The surface this binder covered was a run of greasy side chains near the target's N-terminus, together with several nearby loops and strand edges that mix hydrophobic and polar groups. The target was a lipocalin-like domain-containing protein from Flavobacteriaceae, and the binder was a 94-residue helical minibinder.

Target sequence: MKKTLLLATTILVLFFSSCSSDDDNNSTPSSISILDKWWYDSNNYAGNIYFNSNGEYQQVVNLLGTNIPGSGSWTWIEQNSILKIENLTGLGQTIPTVWLKFTDVEEHSMTVQQSTDGTNYSVEVYYLDTDN

Starting binder: SNEELMEILKKKSPDKVMEHLLKGLRFAKKELEFYRKRKEKSGDEEEKENLQEQIEDTLANIYALRDFIRAFLAKYGPEDKKEKYDEEIREILQ

Every structure and every effect on binding here was predicted by a model, and none was measured. All mutations were in the binder, and each round was built on the best design so far.

Round 1 paired K12F with A64W. Binder Lys12, in the loop after helix 1, lay against target Leu64 and hydrogen-bonded to its backbone and to Thr66, while Ala64 in helix 3 touched target Leu6. Predicted binding of the mutant was greatly diminished. The model could not place the binder reliably, so there were no new contacts to read. Lost hydrogen bonds or added bulk could have been responsible, and the mutations were dropped.

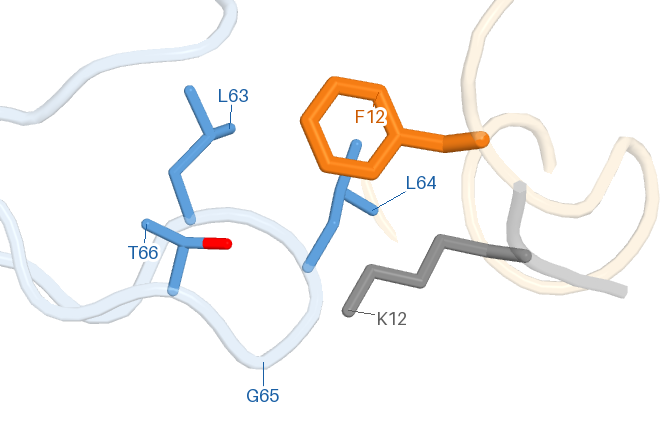
K12F beside target Leu63, Leu64, Gly65 and Thr66, with the old side chain gray, the new one orange and the target's residues blue. Each close-up shows one of several predicted models, with close polar atoms joined by dashes; the text follows the consensus of the predictions, so the two can differ.

Round 2 brought F27Y and Y35W, both in helix 2. Phe27 rested on target Phe16 and Ser17, and Tyr35 only grazed target Asn120, Tyr121 and Ser122. In the prediction, this binder outperformed the starting design. Tyr27 kept its partners and added target Tyr45, while Trp35 settled against the loop that tyrosine had skimmed. Binder His20 also gained a backbone hydrogen bond with Tyr45, and binder Gln54 a hydrogen bond to target Asp117. The larger aromatics probably filled the interface more fully, though neither could be credited alone. Both were carried forward.

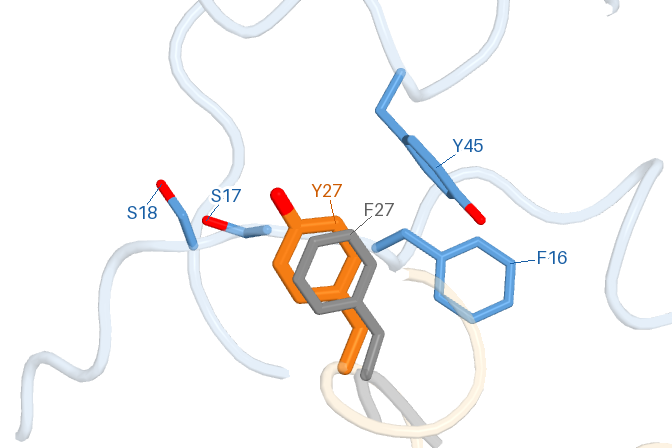
F27Y with target Phe16, Ser17, Ser18 and Tyr45.

Round 3 combined H20Y and F34H in helix 2. Besides its bond with target Tyr45, His20 leaned on that residue, Leu63 and Leu64. Phe34 covered target Ser122 and Val123. The pair probably left the binder holding the target less tightly, according to the model. Tyr20 kept the packing but lost the hydrogen bond, and His34 traded its packing for a bond to the backbone of target Tyr121. Either change might have been the costly one, and neither was kept.

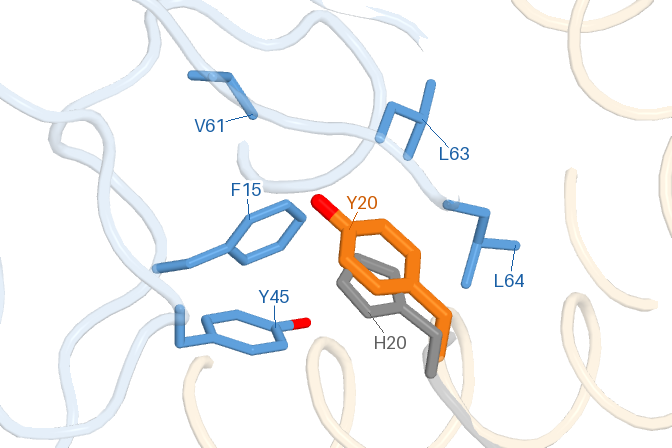
H20Y with target Phe15, Tyr45, Val61, Leu63 and Leu64.

Round 4 introduced G24Q and N50S. Gly24 in helix 2 had a backbone hydrogen bond with target Tyr45, and Asn50 in helix 3 hardly reached target Asn120. With both, the complex was expected to be about as stable as before. Gln24 lost the bond and just brushed target Thr10, while Ser50 hydrogen-bonded to Asn120. Binder Lys23 gained a bond to Tyr45, but His20 lost its hold there and Gln54 let go of Asp117. Gains and losses may have cancelled, and the best design so far stayed.

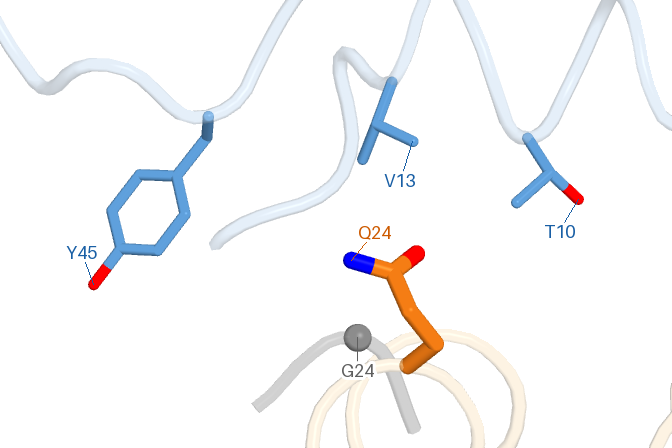
G24Q with target Thr10, Val13 and Tyr45.

Round 5 tried G24Q alone, again replacing the glycine bonded to target Tyr45. Per the model, binding moved downward. Gln24 found no lasting partner, and binder His20 again came away from Tyr45, although Gln54 picked up a bond to target Thr116. Having no side chain, glycine probably let helix 2 approach Tyr45 closely, so it was retained.

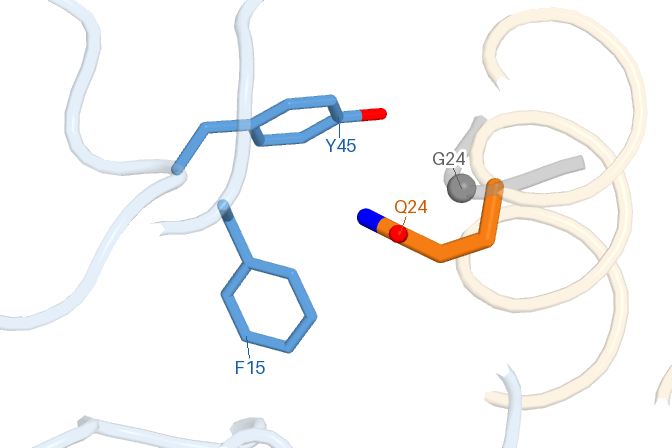
G24Q with target Phe15 and Tyr45.

Round 6 made N2L and K23N. Asn2 in helix 1 touched target Leu7, and Lys23 in helix 2 lay along target Tyr45. Predicted binding was diminished, and the pair was discarded. The binder shifted, leaving Leu2 grazing target Gln93 and Asn23 without a steady contact. Binder His20 and Gly24 lost their bonds with Tyr45, and Tyr27 lost its packing there. Asparagine may have been too short to replace lysine against the ring, but N2L could also have driven the shift.

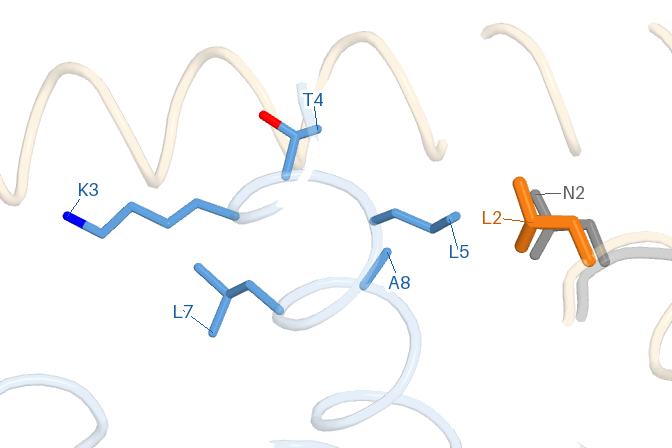
N2L with target Lys3, Thr4, Leu5, Leu7 and Ala8.

Round 7 tested K12Y, at the lysine that bonded to the target's Leu64 backbone and Thr66. The binder was predicted to underperform the best design so far by a wide margin. Yet Tyr12 kept those interactions and added a bond to the Thr66 backbone, so the contacts did not explain the result. Since both variants with an aromatic here fared very badly, the site may prefer a flexible, charged side chain. Lys12 stayed.

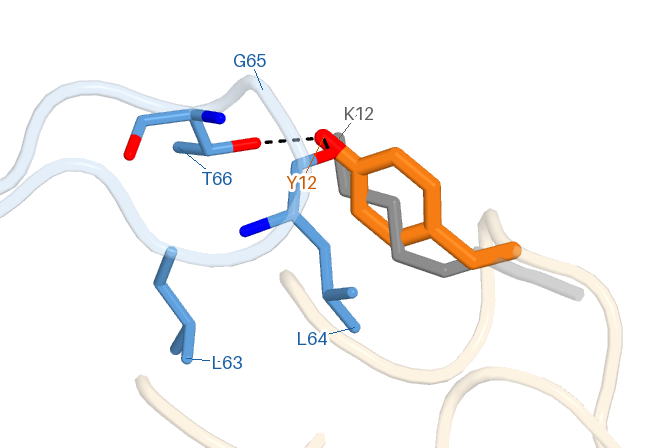
K12Y with target Leu63, Leu64, Gly65 and Thr66.

Round 8 was I8E, in helix 1, where isoleucine nestled against target Thr66 and Ile68. The model suggested this left the binder gripping less tightly. Glu8 lost Ile68 and kept only a faint touch on Thr66. A carboxylate is costly to take out of water and probably made a poor substitute on this largely nonpolar patch, so Ile8 remained.

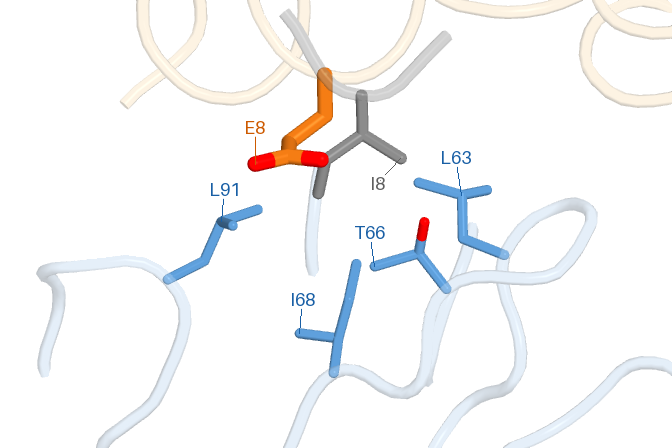
I8E with target Leu63, Thr66, Ile68 and Leu91.

Round 9 put H20F with F34N. His20 bridged target Tyr45, Leu63 and Leu64, and Phe34 sat over target Ser122 and Val123. With these mutations, the complex was expected to be less stable. Phe20 held only the leucines, and Asn34 made no consistent contact. Binder Gly24 and Tyr27 lost Tyr45, with Tyr27 now reaching Val123, and Trp35 lost Ser122. As in round 3, replacing His20 coincided with a weaker link to Tyr45, but position 34 had changed too. Neither mutation was adopted.

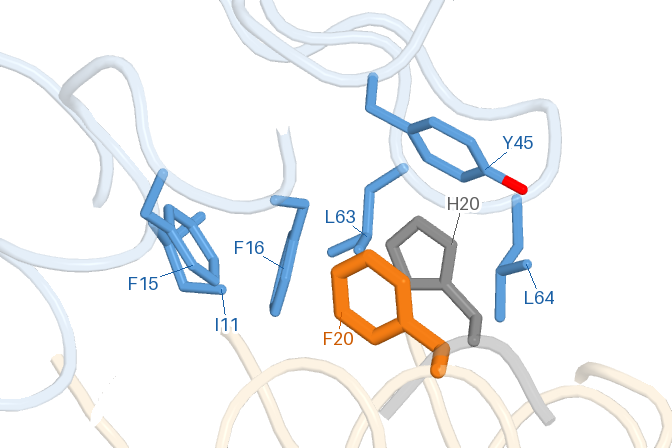
H20F with target Ile11, Phe15, Phe16, Tyr45, Leu63 and Leu64.

Round 10 was E31R, at a helix 2 glutamate that rested against target Phe15. Modelled binding went down relative to the best design so far. Arg31 scarcely touched Phe15, and binder His20 lost its bond with Tyr45. The longer, oppositely charged side chain may have disturbed how the helix sat, and it was not kept.

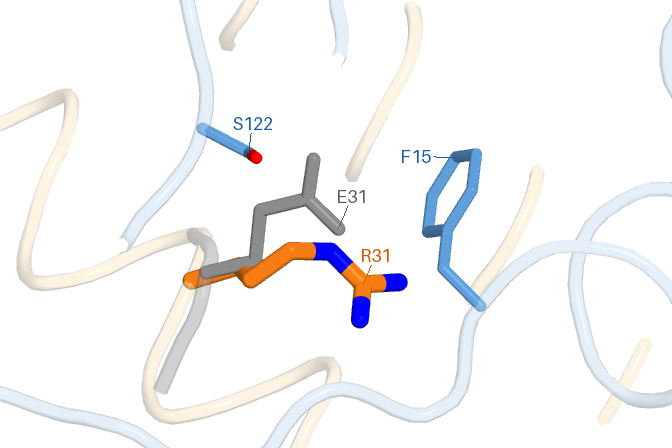
E31R with target Phe15 and Ser122.

Round 11 joined K16I and E31K in helix 2. Lys16 only brushed target Leu64, and Glu31 had its contact with target Phe15. Predicted binding of this mutant fell sharply. Ile16 did pack against Leu64, but Lys31 left Phe15 and merely grazed target Leu14. Binder Tyr27 lost Tyr45, and Gln54 lost its packing with Asn120. Together with round 10, this suggested that positive charge suited position 31 poorly, though K16I may have contributed. Both were dropped.

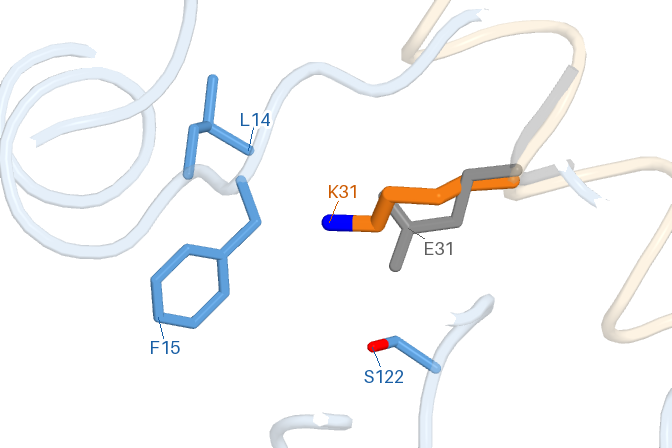
E31K with target Leu14, Phe15 and Ser122.

Round 12 combined F34Q and L65E. Phe34 lay on target Ser122 and Val123, and Leu65 in helix 3 on target Leu7. The binder was predicted to perform much like the best design so far, which stayed in place. Gln34 just skimmed Val123, Glu65 had no regular partner, and binder Gln54 lost both Asp117 and Asn120. That so much could go without a clear cost suggested these contacts carried little of the load.

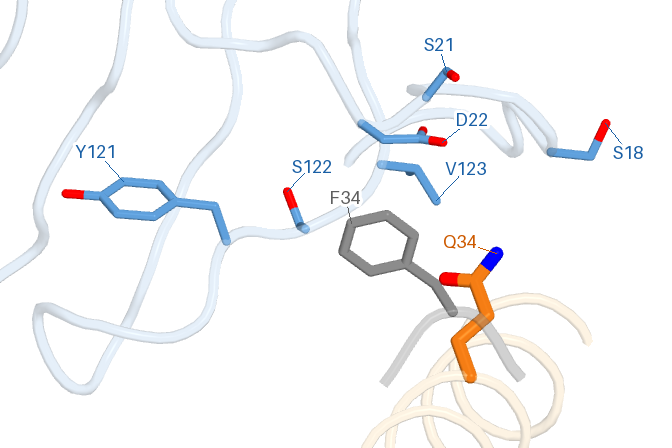
F34Q with target Ser18, Ser21, Asp22, Tyr121, Ser122 and Val123.

Round 13 tried N50S alone, at the asparagine that hardly met target Asn120. By the model's estimate, it left the binder holding the target more tightly. Ser50 hydrogen-bonded to Asn120, probably because its short side chain placed a hydroxyl at a suitable distance. This also supported the idea that N50S had offset G24Q in round 4. It joined F27Y and Y35W in the best design so far.

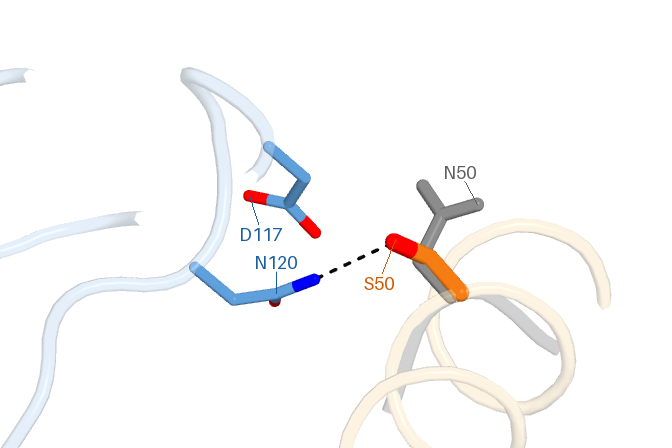
N50S with target Asp117 and Asn120.

Round 14 was L65F, replacing the leucine that touched target Leu7. The complex was expected to be about as stable as before. Phe65 made the same contact, and the larger ring apparently found nothing more to use. With round 12, this pointed to a tolerant position, and Leu65 stayed.

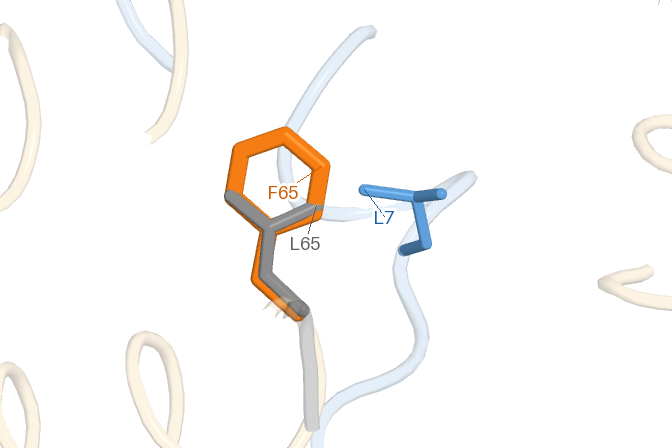
L65F with target Leu7.

Round 15 made K23H, at the lysine lying along target Tyr45. Per the model, binding declined. His23 still touched Tyr45, but binder Tyr27 lost that residue, Lys16 lost its packing with Leu64, and Gln54 lost its bond to Asp117. Like asparagine in round 6, histidine is shorter than lysine and mostly uncharged, so reach or charge may have mattered. Lysine was kept.

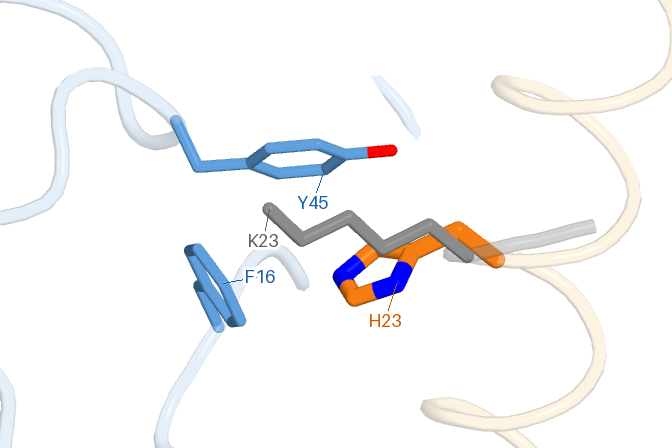
K23H with target Phe16 and Tyr45.

Round 16 was V17W, early in helix 2, where valine met target Leu64. Predicted binding was severely diminished, and the mutation was discarded. No trustworthy placement of the binder emerged. Tryptophan was probably too large for the space beside Leu64.

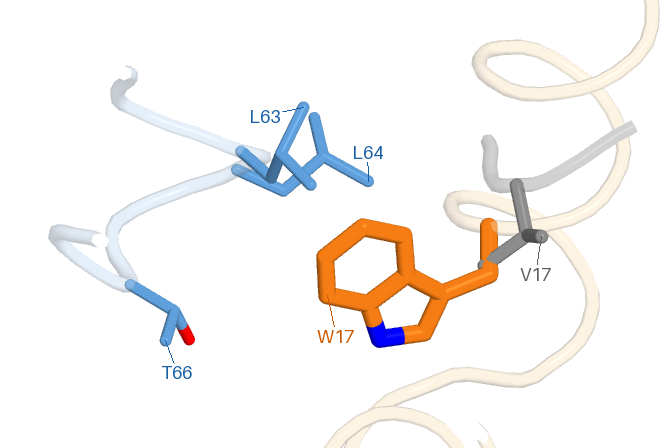
V17W with target Leu63, Leu64 and Thr66.

Round 17 paired G24Q with F34H, replacing the glycine bonded to target Tyr45 and the phenylalanine over target Ser122 and Val123. The binder underperformed the best design so far in the prediction. Gln24 only grazed Tyr45, and His34 only grazed target Tyr121. Binder His20 lost its bond with Tyr45, as in every G24Q variant, and Lys16 came off Leu64. G24Q was a likely contributor given round 5, although F34H was never tested alone. Neither was kept.

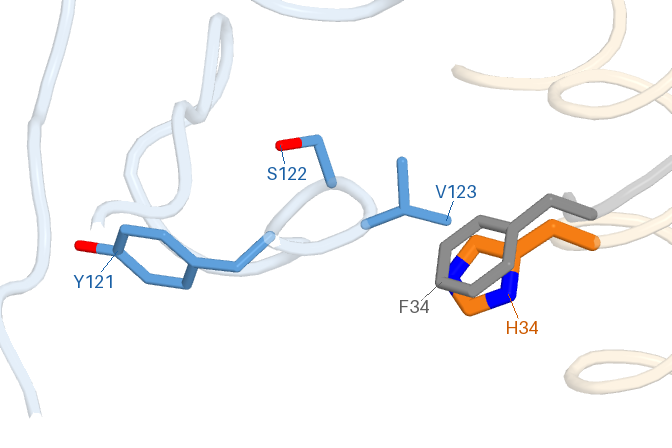
F34H with target Tyr121, Ser122 and Val123.

The best design overall was the one from round 13, carrying F27Y, Y35W and N50S. Its predicted binding was far better than that of the start, and the model was confident in its interface.

Final binder: SNEELMEILKKKSPDKVMEHLLKGLRYAKKELEFWRKRKEKSGDEEEKESLQEQIEDTLANIYALRDFIRAFLAKYGPEDKKEKYDEEIREILQ

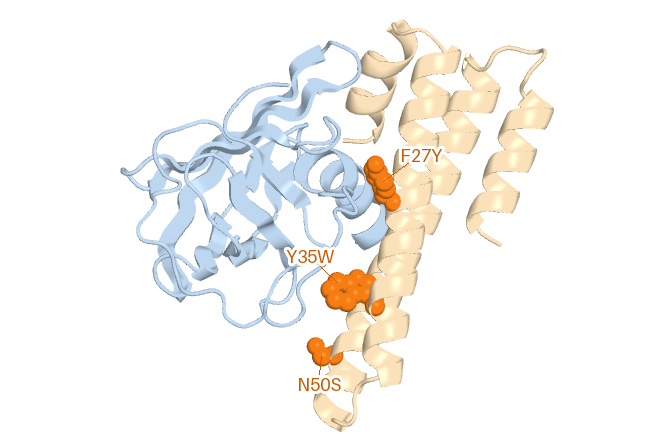
The whole final complex, with the target pale blue, the binder pale orange and the side chains that differ from the start as orange spheres.

Taken together, the predictions favored a close fit around target Leu63, Leu64, Thr66 and Ile68. That meant a hydrophobic isoleucine at binder position 8, a flexible, hydrogen-bonding lysine at 12 and a compact valine at 17. Around target Tyr45 and Phe16, they favored a long lysine at 23 and glycine at 24, along with His20 and Tyr27, whose evidence came only from paired mutations. Glutamate was preferred at 31, beside target Phe15. At the target loop from Asn120 to Ser122, they favored a small hydroxyl at 50 and, as part of the pair with Tyr27, a broad tryptophan at 35.

Binder position 65 looked forgiving, and 34 accepted glutamine in one pairing. The changes to avoid, on these predictions, were aromatics at 12, bulk at 17, a negative charge at 8, shorter side chains at 23, glutamine at 24 and a positive charge at 31.